Q: The target is a DUF503 domain-containing protein from Chloroflexota, and the sequence shown may be only one domain of it. Target sequence: MNVAVCALKFRLPENHSLKGKRQIVHSITGRLQNRFHVTAAEVEGQGLWQVCTIGIACVSNCGEHARETIEHAVAFVVEGYPDIEVLGVRMEVIPVD
The binder is a nanobody of 116 residues, numbered sequentially along its chain. Starting sequence: QVQLQESGGGLVQPGGSLRLSCAASGDISSILAMGWYRQSPGKQRELVATIFNDGYTLHVYSVKGRFTISRENAKNAWYLQMNSLKPEDTGVYYCHAGFEYGPGSWGQGTQVTVSS

Co-folded model of the target and the binder:
Amino acid sequence: MNVAVCALKFRLPENHSLKGKRQIVHSITGRLQNRFHVTAAEVEGQGLWQVCTIGIACVSNCGEHARETIEHAVAFVVEGYPDIEVLGVRMEVIPVD
Amino acid sequence: QVQLQESGGGLVQPGGSLRLSCAASGDISSILAMGWYRQSPGKQRELVATIFNDGYTLHVYSVKGRFTISRENAKNAWYLQMNSLKPEDTGVYYCHAGFEYGPGSWGQGTQVTVSS
């Protein structure tokens, strides 16, 4: 069994409220879960208006498939939300014996 | 406190290649991510590719396999190798430096035109 995990960090230069950020995060995480069947949540910076870190995880019996799912999810966010400025992507595939 | 200068743009035929360069000066050690963005006339600026300080790279679907972002630490320079260029790649290409805190830094842009 393999778990693919990713932390996607980005800036929202057009966002000027905590409420606005929460709406954007809710949109991103909801769409990720619906389209890719992944777990997604904001994992850092909840009090910040313009910086967000979203954690994404999925499980597969094939590490290559798990990695590909996460890569597609990241691309979906980056391309679907053109106002963001990407600051970091950390991706790891963890075998679970 | 980072200044960015792009170069390497120009006019090229479809299927051709260009290499964009971004030279950085100032507080280079504060850079978390270096990206290339592009803007076509009348459209919103969009991400093309990003390289992070750990060397991980991200390319958007429309350029994956054709464009490659890289860096040369000794020269404080970042590059975008653009191969198999298409007319839809036409636009102004901007270098962007992202920081942990505060707004990012942008270059002034370099024009890329892909036309017969």
Where on the target does it sit?

A: Everything here, structures and outcomes alike, is computed, and none of it is an experimental finding. The modelled site centers on the target strand from Glu85 to Arg90. Beside it are Lys9, Arg11 and Val51 on other strands, a helix face with Glu71, Val74, Ala75 and Val78, and loop residues such as Leu48 and Asp83. It is therefore a greasy surface with charges around it. In the starting design, the binder's Ala33 (CDR1) rests on Leu87, Phe52 (CDR2) covers Val86 to Val89, and Leu58 (CDR2) meets Val74 and Val78. In CDR3, His96 hydrogen-bonds to Glu85, Glu100 forms a salt bridge with Lys9, and the backbone of Gly102 hydrogen-bonds to Arg11.

Q: The first candidate carries p.Gly102Ala, in CDR3. What does that do?

A: It is predicted to bind better, and it becomes the baseline. Residue 102 reaches target Arg11 through its backbone, and that hydrogen bond is present before and after. The listed contact doesn't explain the gain; alanine's lower flexibility may help the loop hold its shape.

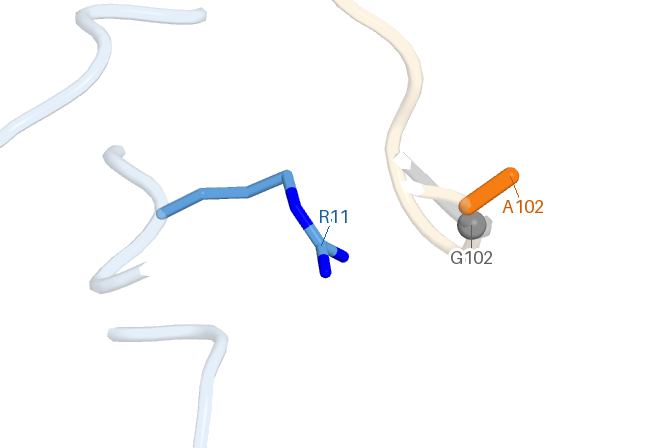
Close-up of p.Gly102Ala beside target Arg11, with the old side chain gray, the new one orange and the target blue. Only one of the repeated predictions is pictured each time, with dashes for its possible hydrogen bonds; the text goes by what most predictions agree on, which may be fewer bonds.

Q: Next come p.Thr50Asn in CDR2 and p.Glu100Asp in CDR3, together. How do they fare?

A: The pair is predicted to bind about as well as the baseline, which stays as it was. Residue 50 only grazes target Val86 in either form. At 100, aspartate keeps both the salt bridge with Lys9 and the backbone hydrogen bond to Arg11. Both acids carry the same negative charge, which probably explains why so little changes.

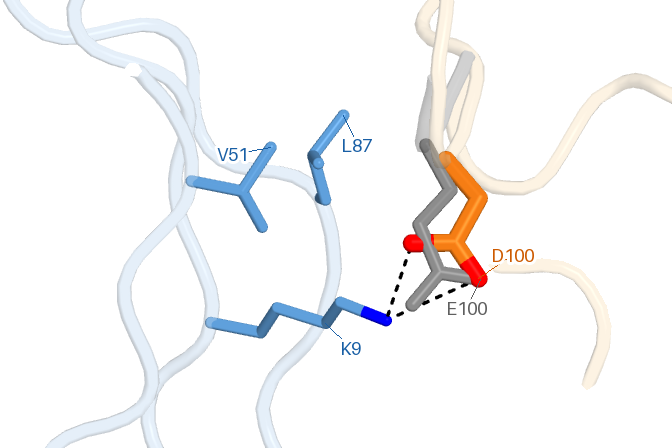
Close-up of p.Glu100Asp with target residues Lys9, Val51 and Leu87.

Q: What about p.Gly98Lys, also in CDR3?

A: This candidate is predicted to bind worse, so the baseline is kept. Gly98 has only a light touch on target Leu87. Lys98 lies against Glu85, an oppositely charged partner, but two neighbors lose out: Ala33 no longer rests on Leu87, and His96 drops its hydrogen bond to Glu85. The long side chain may simply need room that glycine left free.

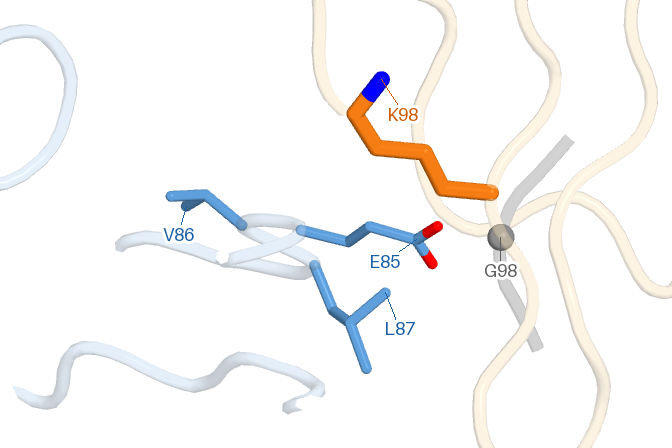
Close-up of p.Gly98Lys with target residues Glu85, Val86 and Leu87.

Q: And p.Glu100Tyr, which puts an aromatic ring where the acid was?

A: It is predicted to bind better and is the new baseline. The salt bridge between Glu100 and target Lys9 goes. In its place, Tyr100 lies against Lys9, Leu48 and Val51, while its backbone still hydrogen-bonds to Arg11. Trp106 also gains contact with Glu85. A broad ring probably suits this partly greasy patch better than a lone charge does.

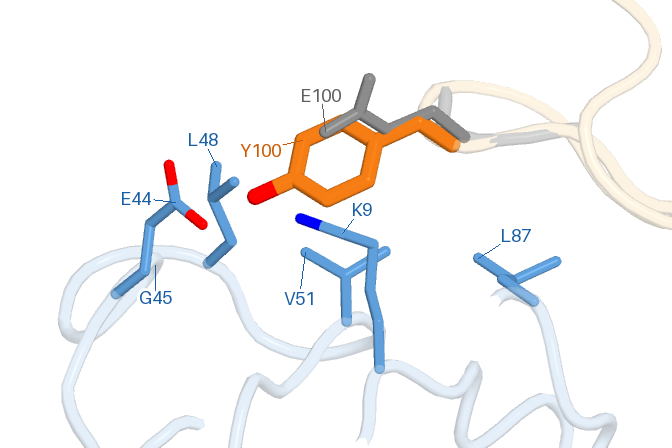
Close-up of p.Glu100Tyr with target residues Lys9, Glu44, Gly45, Leu48, Val51 and Leu87.

Q: The next substitution is p.Leu58Tyr, in CDR2.

A: With it, the nanobody is predicted to bind worse, and the baseline is unchanged. Leu58 sits against Val78 on the target helix; Tyr58 leans on Val74 and Val89 instead. That is no obvious loss of contact, so the contacts don't account for the result.

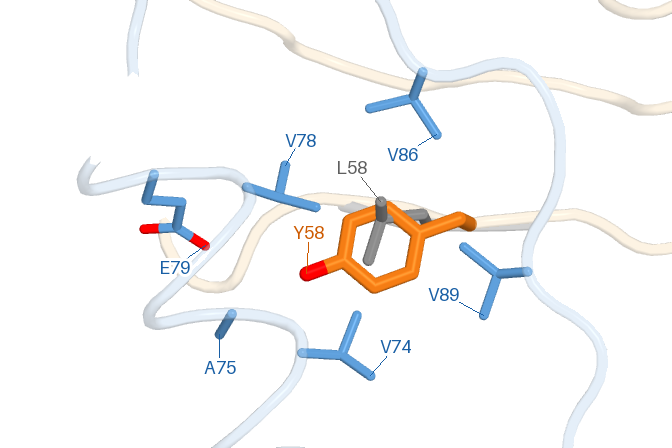
Close-up of p.Leu58Tyr with target residues Val74, Ala75, Val78, Glu79, Val86 and Val89.

Q: Does p.Tyr56His, in CDR2, change anything?

A: Hardly: the candidate is predicted to bind about equally well, and the baseline stands. Tyr56 rests on target Val89, whereas His56 makes only slight contact there. The tyrosine's contact may contribute little to the prediction.

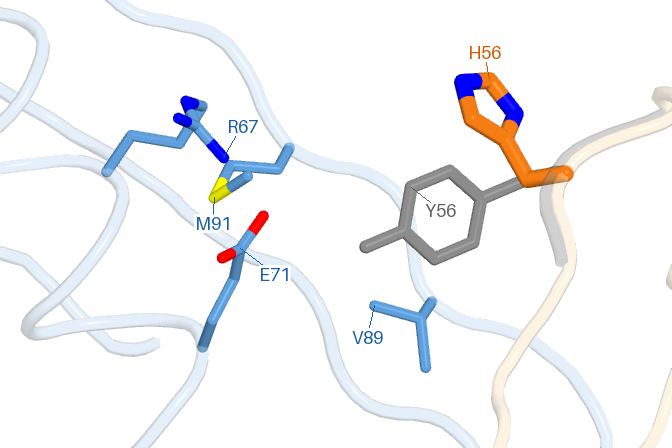
Close-up of p.Tyr56His with target residues Arg67, Glu71, Val89 and Met91.

Q: Now four at once: p.Leu32Ile in CDR1, p.Tyr56His and p.Leu58Val in CDR2, and p.Tyr100Ile in CDR3.

A: The combination is predicted to bind far worse, and none of it is kept. Ile32 still covers target Leu87, His56 has little hold on Val89, and Val58 moves from Val78 to Val89. Ile100 keeps its backbone hydrogen bond to Arg11 but loses the side-chain contacts with Lys9, Leu48 and Val51. Phe99 gains a backbone hydrogen bond to Arg11. Losing the ring at 100 is a plausible contributor, though the blame can't be divided among the four.

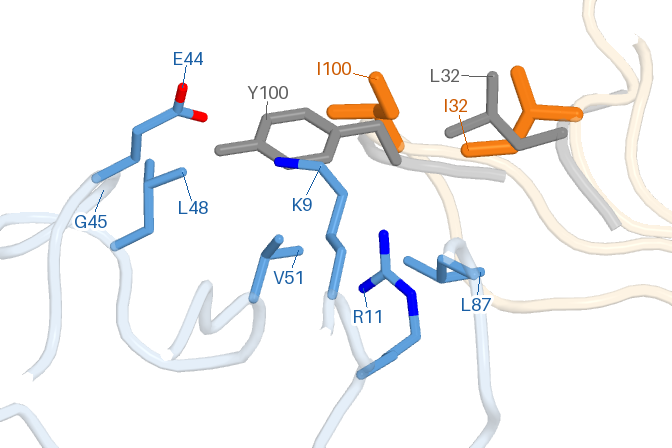
Close-up of p.Tyr100Ile and p.Leu32Ile with target residues Lys9, Arg11, Glu44, Gly45, Leu48, Val51 and Leu87.

Q: What follows from p.Phe52Leu, in CDR2?

A: A candidate predicted to bind far worse; the baseline remains. Phe52 spreads over target residues Val86, Leu87, Gly88 and Val89, while Leu52 reaches only Gly88 and Val89. Thr50 picks up Val86, which evidently doesn't make up the difference. The smaller footprint may be part of the reason, but the contacts alone don't prove it.

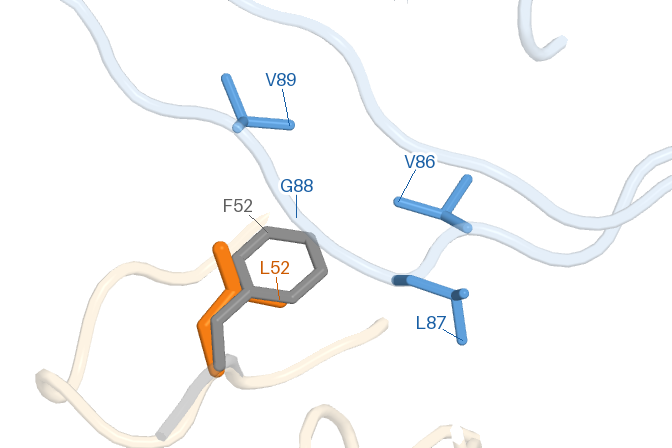
Close-up of p.Phe52Leu with target residues Val86, Leu87, Gly88 and Val89.

Q: Then p.Met34Ser in CDR1 is paired with p.Tyr56His.

A: The two are predicted to bind no better and no worse than the baseline, which stays. Residue 34 has no steady contact with the target as methionine or as serine. His56 loses tyrosine's hold on Val89, again without visible cost. Neither side chain seems to matter much in this setting.

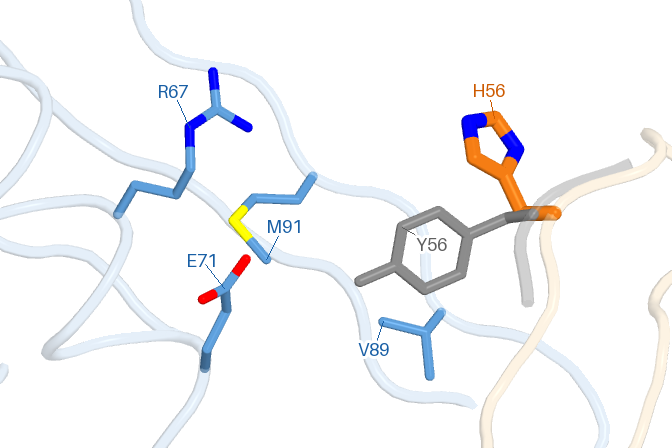
Close-up of p.Tyr56His, from the pair with p.Met34Ser, with target residues Arg67, Glu71, Val89 and Met91.

Q: How does p.Leu32Gln, in CDR1, come out?

A: It is predicted to bind far worse and is dropped. Leu32 sits firmly against target Leu87, but Gln32 scarcely meets it, and Tyr100 loses its contact with Leu48 as well. A polar side chain is probably a poor match for the greasy Leu87.

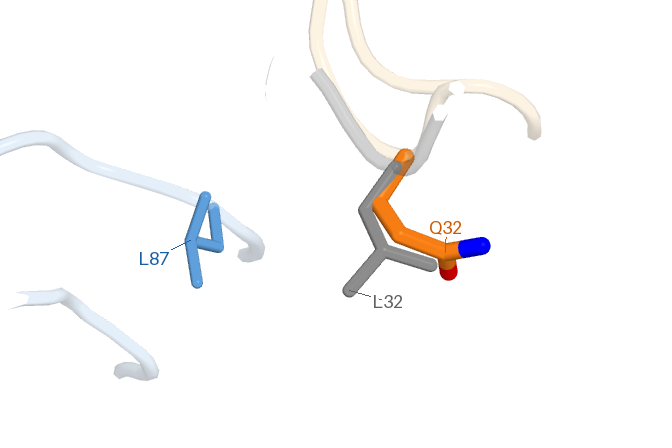
Close-up of p.Leu32Gln with target residue Leu87.

Q: The following candidate joins p.Ala33Met in CDR1 to p.Leu58Tyr in CDR2.

A: Together they are predicted to bind far worse, leaving the baseline in place. Met33 still touches target Leu87, as Ala33 does. Tyr58 loses Val78 and makes only faint contact with Ala75. Nearby, Val60 comes away from Glu79, and Tyr61 loses its backbone hydrogen bond to the same residue. The larger methionine may disturb the fit, but the pair doesn't show which change matters more.

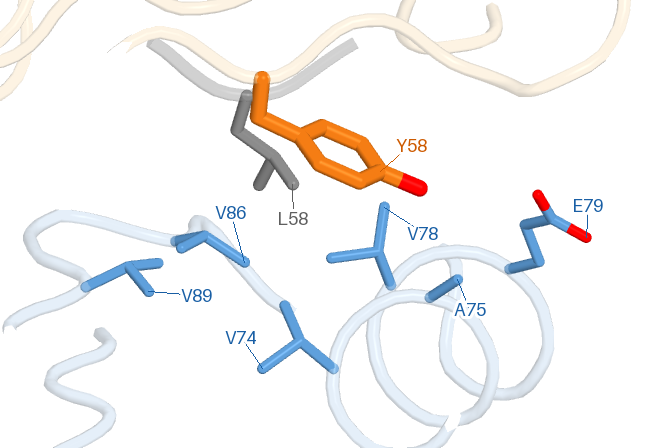
Close-up of p.Leu58Tyr, from the pair with p.Ala33Met, with target residues Val74, Ala75, Val78, Glu79, Val86 and Val89.

Q: What if residue 100 in CDR3 becomes basic, with p.Tyr100Arg?

A: That version is predicted to bind far worse, and the baseline holds. Tyr100's contacts with target Lys9, Leu48 and Val51 vanish, as does its backbone hydrogen bond to Arg11. Arg100 ends up close to Lys9, and Leu32 loses Leu87. Two positive charges side by side repel, which is a likely reason for the drop.

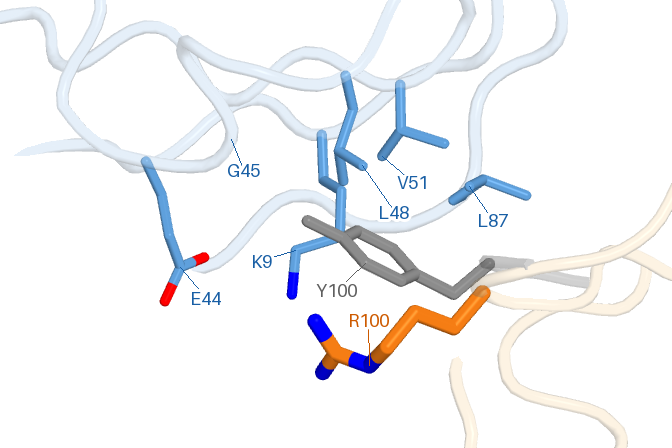
Close-up of p.Tyr100Arg with target residues Lys9, Glu44, Gly45, Leu48, Val51 and Leu87.

Q: Another set of four: p.Ala33Ser in CDR1, with p.Phe52Trp, p.Asp54Leu and p.Tyr56Glu in CDR2.

A: As a group they are predicted to bind worse, so nothing carries over. Ser33 keeps Leu87 and adds a side-chain hydrogen bond to the backbone of target Val86. Trp52 covers Gly88 and Val89 but not Val86 or Leu87. Leu54 loses Asp54's slight contact with Val89, and Glu56 only skims Val89 and Arg90. Leu47 gains Val86. The narrower reach of residue 52 may contribute, but no single change can be blamed.

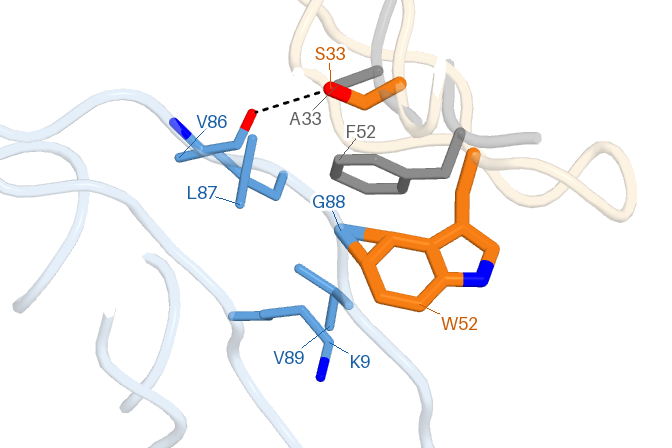
Close-up of p.Phe52Trp and p.Ala33Ser with target residues Lys9, Val86, Leu87, Gly88 and Val89.

Q: Next, p.Leu58Tyr in CDR2 goes with p.Tyr101Gln, p.Ala102Gln and p.Pro103Asp in CDR3.

A: This set is predicted to bind far worse, and the baseline is untouched. Tyr58 trades target Val78 for Val74. Gln101 has the same weak contacts with Arg11 and Leu48 as Tyr101, and Gln102 keeps the backbone hydrogen bond to Arg11. Asp103 even gains a salt bridge with Arg11. However, Leu32 loses Leu87, which may outweigh that gain; the four effects can't be separated.

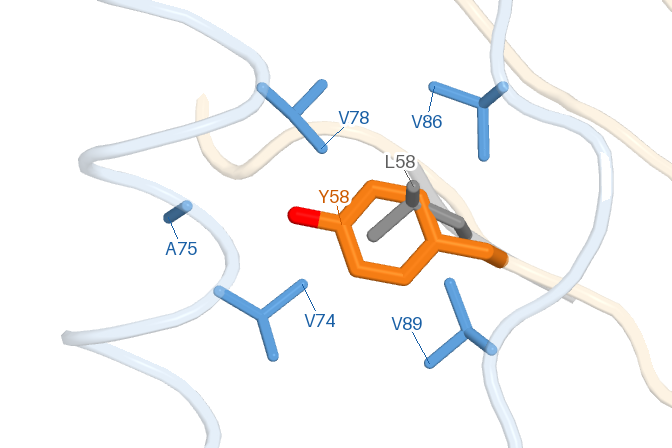
Close-up of p.Leu58Tyr, from the set of four, with target residues Val74, Ala75, Val78, Val86 and Val89.

Q: Does a larger aromatic at position 56, p.Tyr56Trp, help?

A: No, it is predicted to bind worse, and the baseline stays. Tyr56 rests on target Val89; Trp56 makes only loose contact with Val89 and Met91. The bulkier ring perhaps fits less well here.

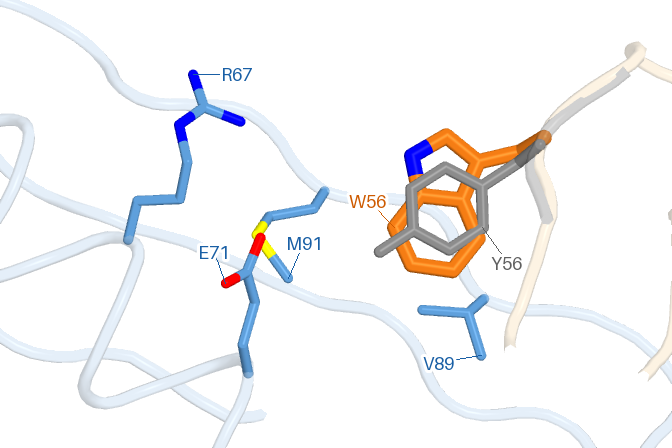
Close-up of p.Tyr56Trp with target residues Arg67, Glu71, Val89 and Met91.

Q: The next four are p.Met34Ser in CDR1, p.Tyr56His and p.Leu58Tyr in CDR2, and p.Phe99Tyr in CDR3.

A: The combination is predicted to bind better, and all four enter the baseline. Ser34 still lacks steady target contact, and Tyr99 touches Arg11 and Leu87 as lightly as Phe99 did. His56 now lies against target Arg90 and hydrogen-bonds to it, while Tyr58 spans Val74, Val78 and Val89. Leu47 gains Val86, and the backbone of Gly104 gains a hydrogen bond to Glu85. Tyr58's wider contact may help in this setting, although p.Leu58Tyr alone came out worse earlier. The credit belongs to the group.

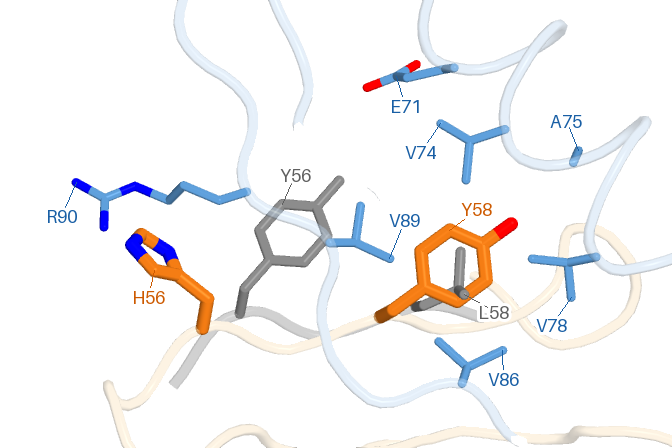
Close-up of p.Leu58Tyr and p.Tyr56His with target residues Glu71, Val74, Ala75, Val78, Val86, Val89 and Arg90.

Q: Two positions are then changed back to their starting residues, p.His56Tyr in CDR2 and p.Tyr100Glu in CDR3.

A: The result is predicted to bind worse, so His56 and Tyr100 stay. Tyr56 gives up target Arg90 for Val89. Glu100 regains the salt bridge with Lys9 and keeps the backbone hydrogen bond to Arg11, but leaves Leu48 and Val51, and Tyr58 loses Val89. Losing the ring at 100 fits the earlier gain from p.Glu100Tyr, though this pair doesn't isolate it.

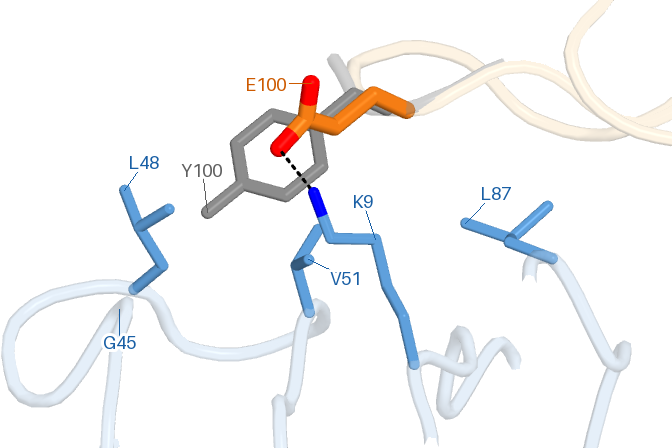
Close-up of p.Tyr100Glu with target residues Lys9, Gly45, Leu48, Val51 and Leu87.

Q: What happens with p.Phe52Val in CDR2 plus p.Gly104Ser in CDR3?

A: The pair is predicted to bind better and joins the baseline. Val52 keeps only Gly88 of Phe52's four target contacts. Ser104 hydrogen-bonds to Glu85 through its side chain, where Gly104 used its backbone. Lys64 gains a salt bridge with Glu71, and Tyr99 a backbone hydrogen bond to Arg11. Against that, Gln44 loses Asp83, and His96 loses Glu85. The new polar links may offset the smaller side chain at 52, but the contacts don't settle it.

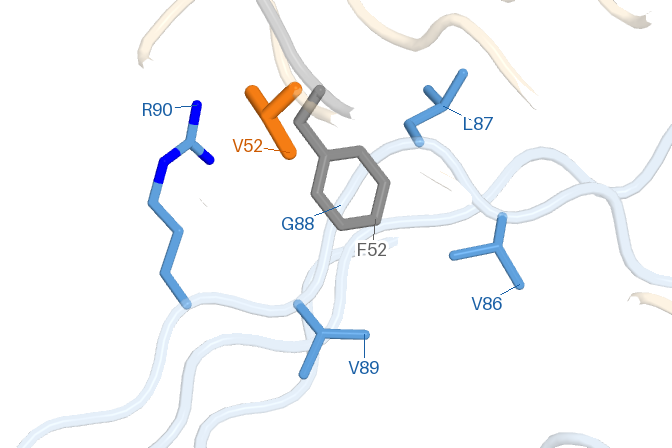
Close-up of p.Phe52Val with target residues Val86, Leu87, Gly88, Val89 and Arg90.

Q: And p.Gly98Leu, in CDR3?

A: It is predicted to bind far worse, and the baseline is retained. Gly98 lightly touches target Leu87, but with Leu98 the model doesn't settle on a dependable placement, so there are no new contacts to interpret. As with lysine at this position, added bulk may be the difficulty.

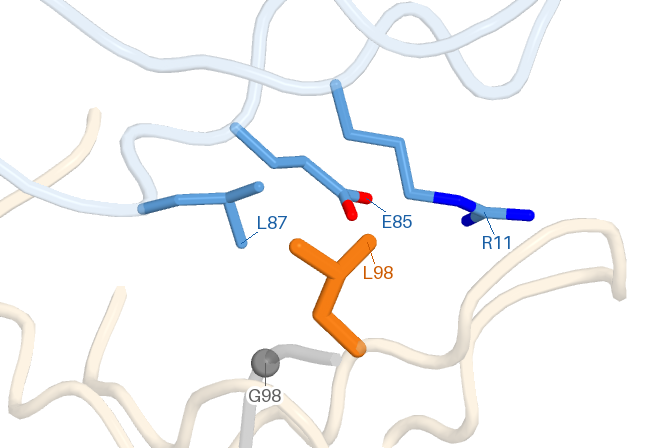
Close-up of p.Gly98Leu with target residues Arg11, Glu85 and Leu87.

Q: Which design stands at the end?

A: The best is the baseline that includes p.Phe52Val and p.Gly104Ser. It also carries p.Met34Ser, p.Tyr56His, p.Leu58Tyr, p.Phe99Tyr, p.Glu100Tyr and p.Gly102Ala, and is predicted to bind far better than the starting nanobody. Final sequence: QVQLQESGGGLVQPGGSLRLSCAASGDISSILASGWYRQSPGKQRELVATIVNDGHTYHVYSVKGRFTISRENAKNAWYLQMNSLKPEDTGVYYCHAGYYYAPSSWGQGTQVTVSS

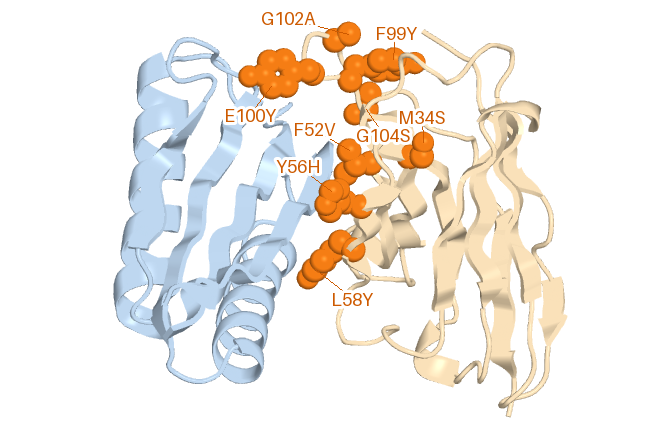
The whole final complex, with the target pale blue, the binder pale orange and the side chains that differ from the start shown as orange spheres.

Q: So what does this target want from a binder?

A: The predictions favor a greasy side chain at binder position 32, facing target Leu87: leucine serves well, and glutamine does badly. Beside it, small Ala33 also meets Leu87, and neither group that replaced it did well. Position 100 favors tyrosine, which covers Lys9, Leu48 and Val51. An acid there can pair with Lys9 but looks weaker, and arginine, with its like charge, is best avoided. Position 98 favors glycine, since both larger side chains lost ground. Alanine suits 102, where the backbone holds Arg11.

CDR2 depends more on its surroundings. Tyrosine at 58 lost alone but was part of a winning group. At 52, leucine lost badly on its own, yet valine won alongside Ser104, so size alone is not a safe guide. Position 56 accepts tyrosine or histidine, while tryptophan is disfavored.

Around the edge, the final model pairs charges: Arg45 with Glu85, Asp54 with Arg90 and Lys64 with Glu71. Ser104 adds a hydrogen bond to Glu85. Matching the target's charges in this way looks sensible, but no candidate tests any of these links on its own.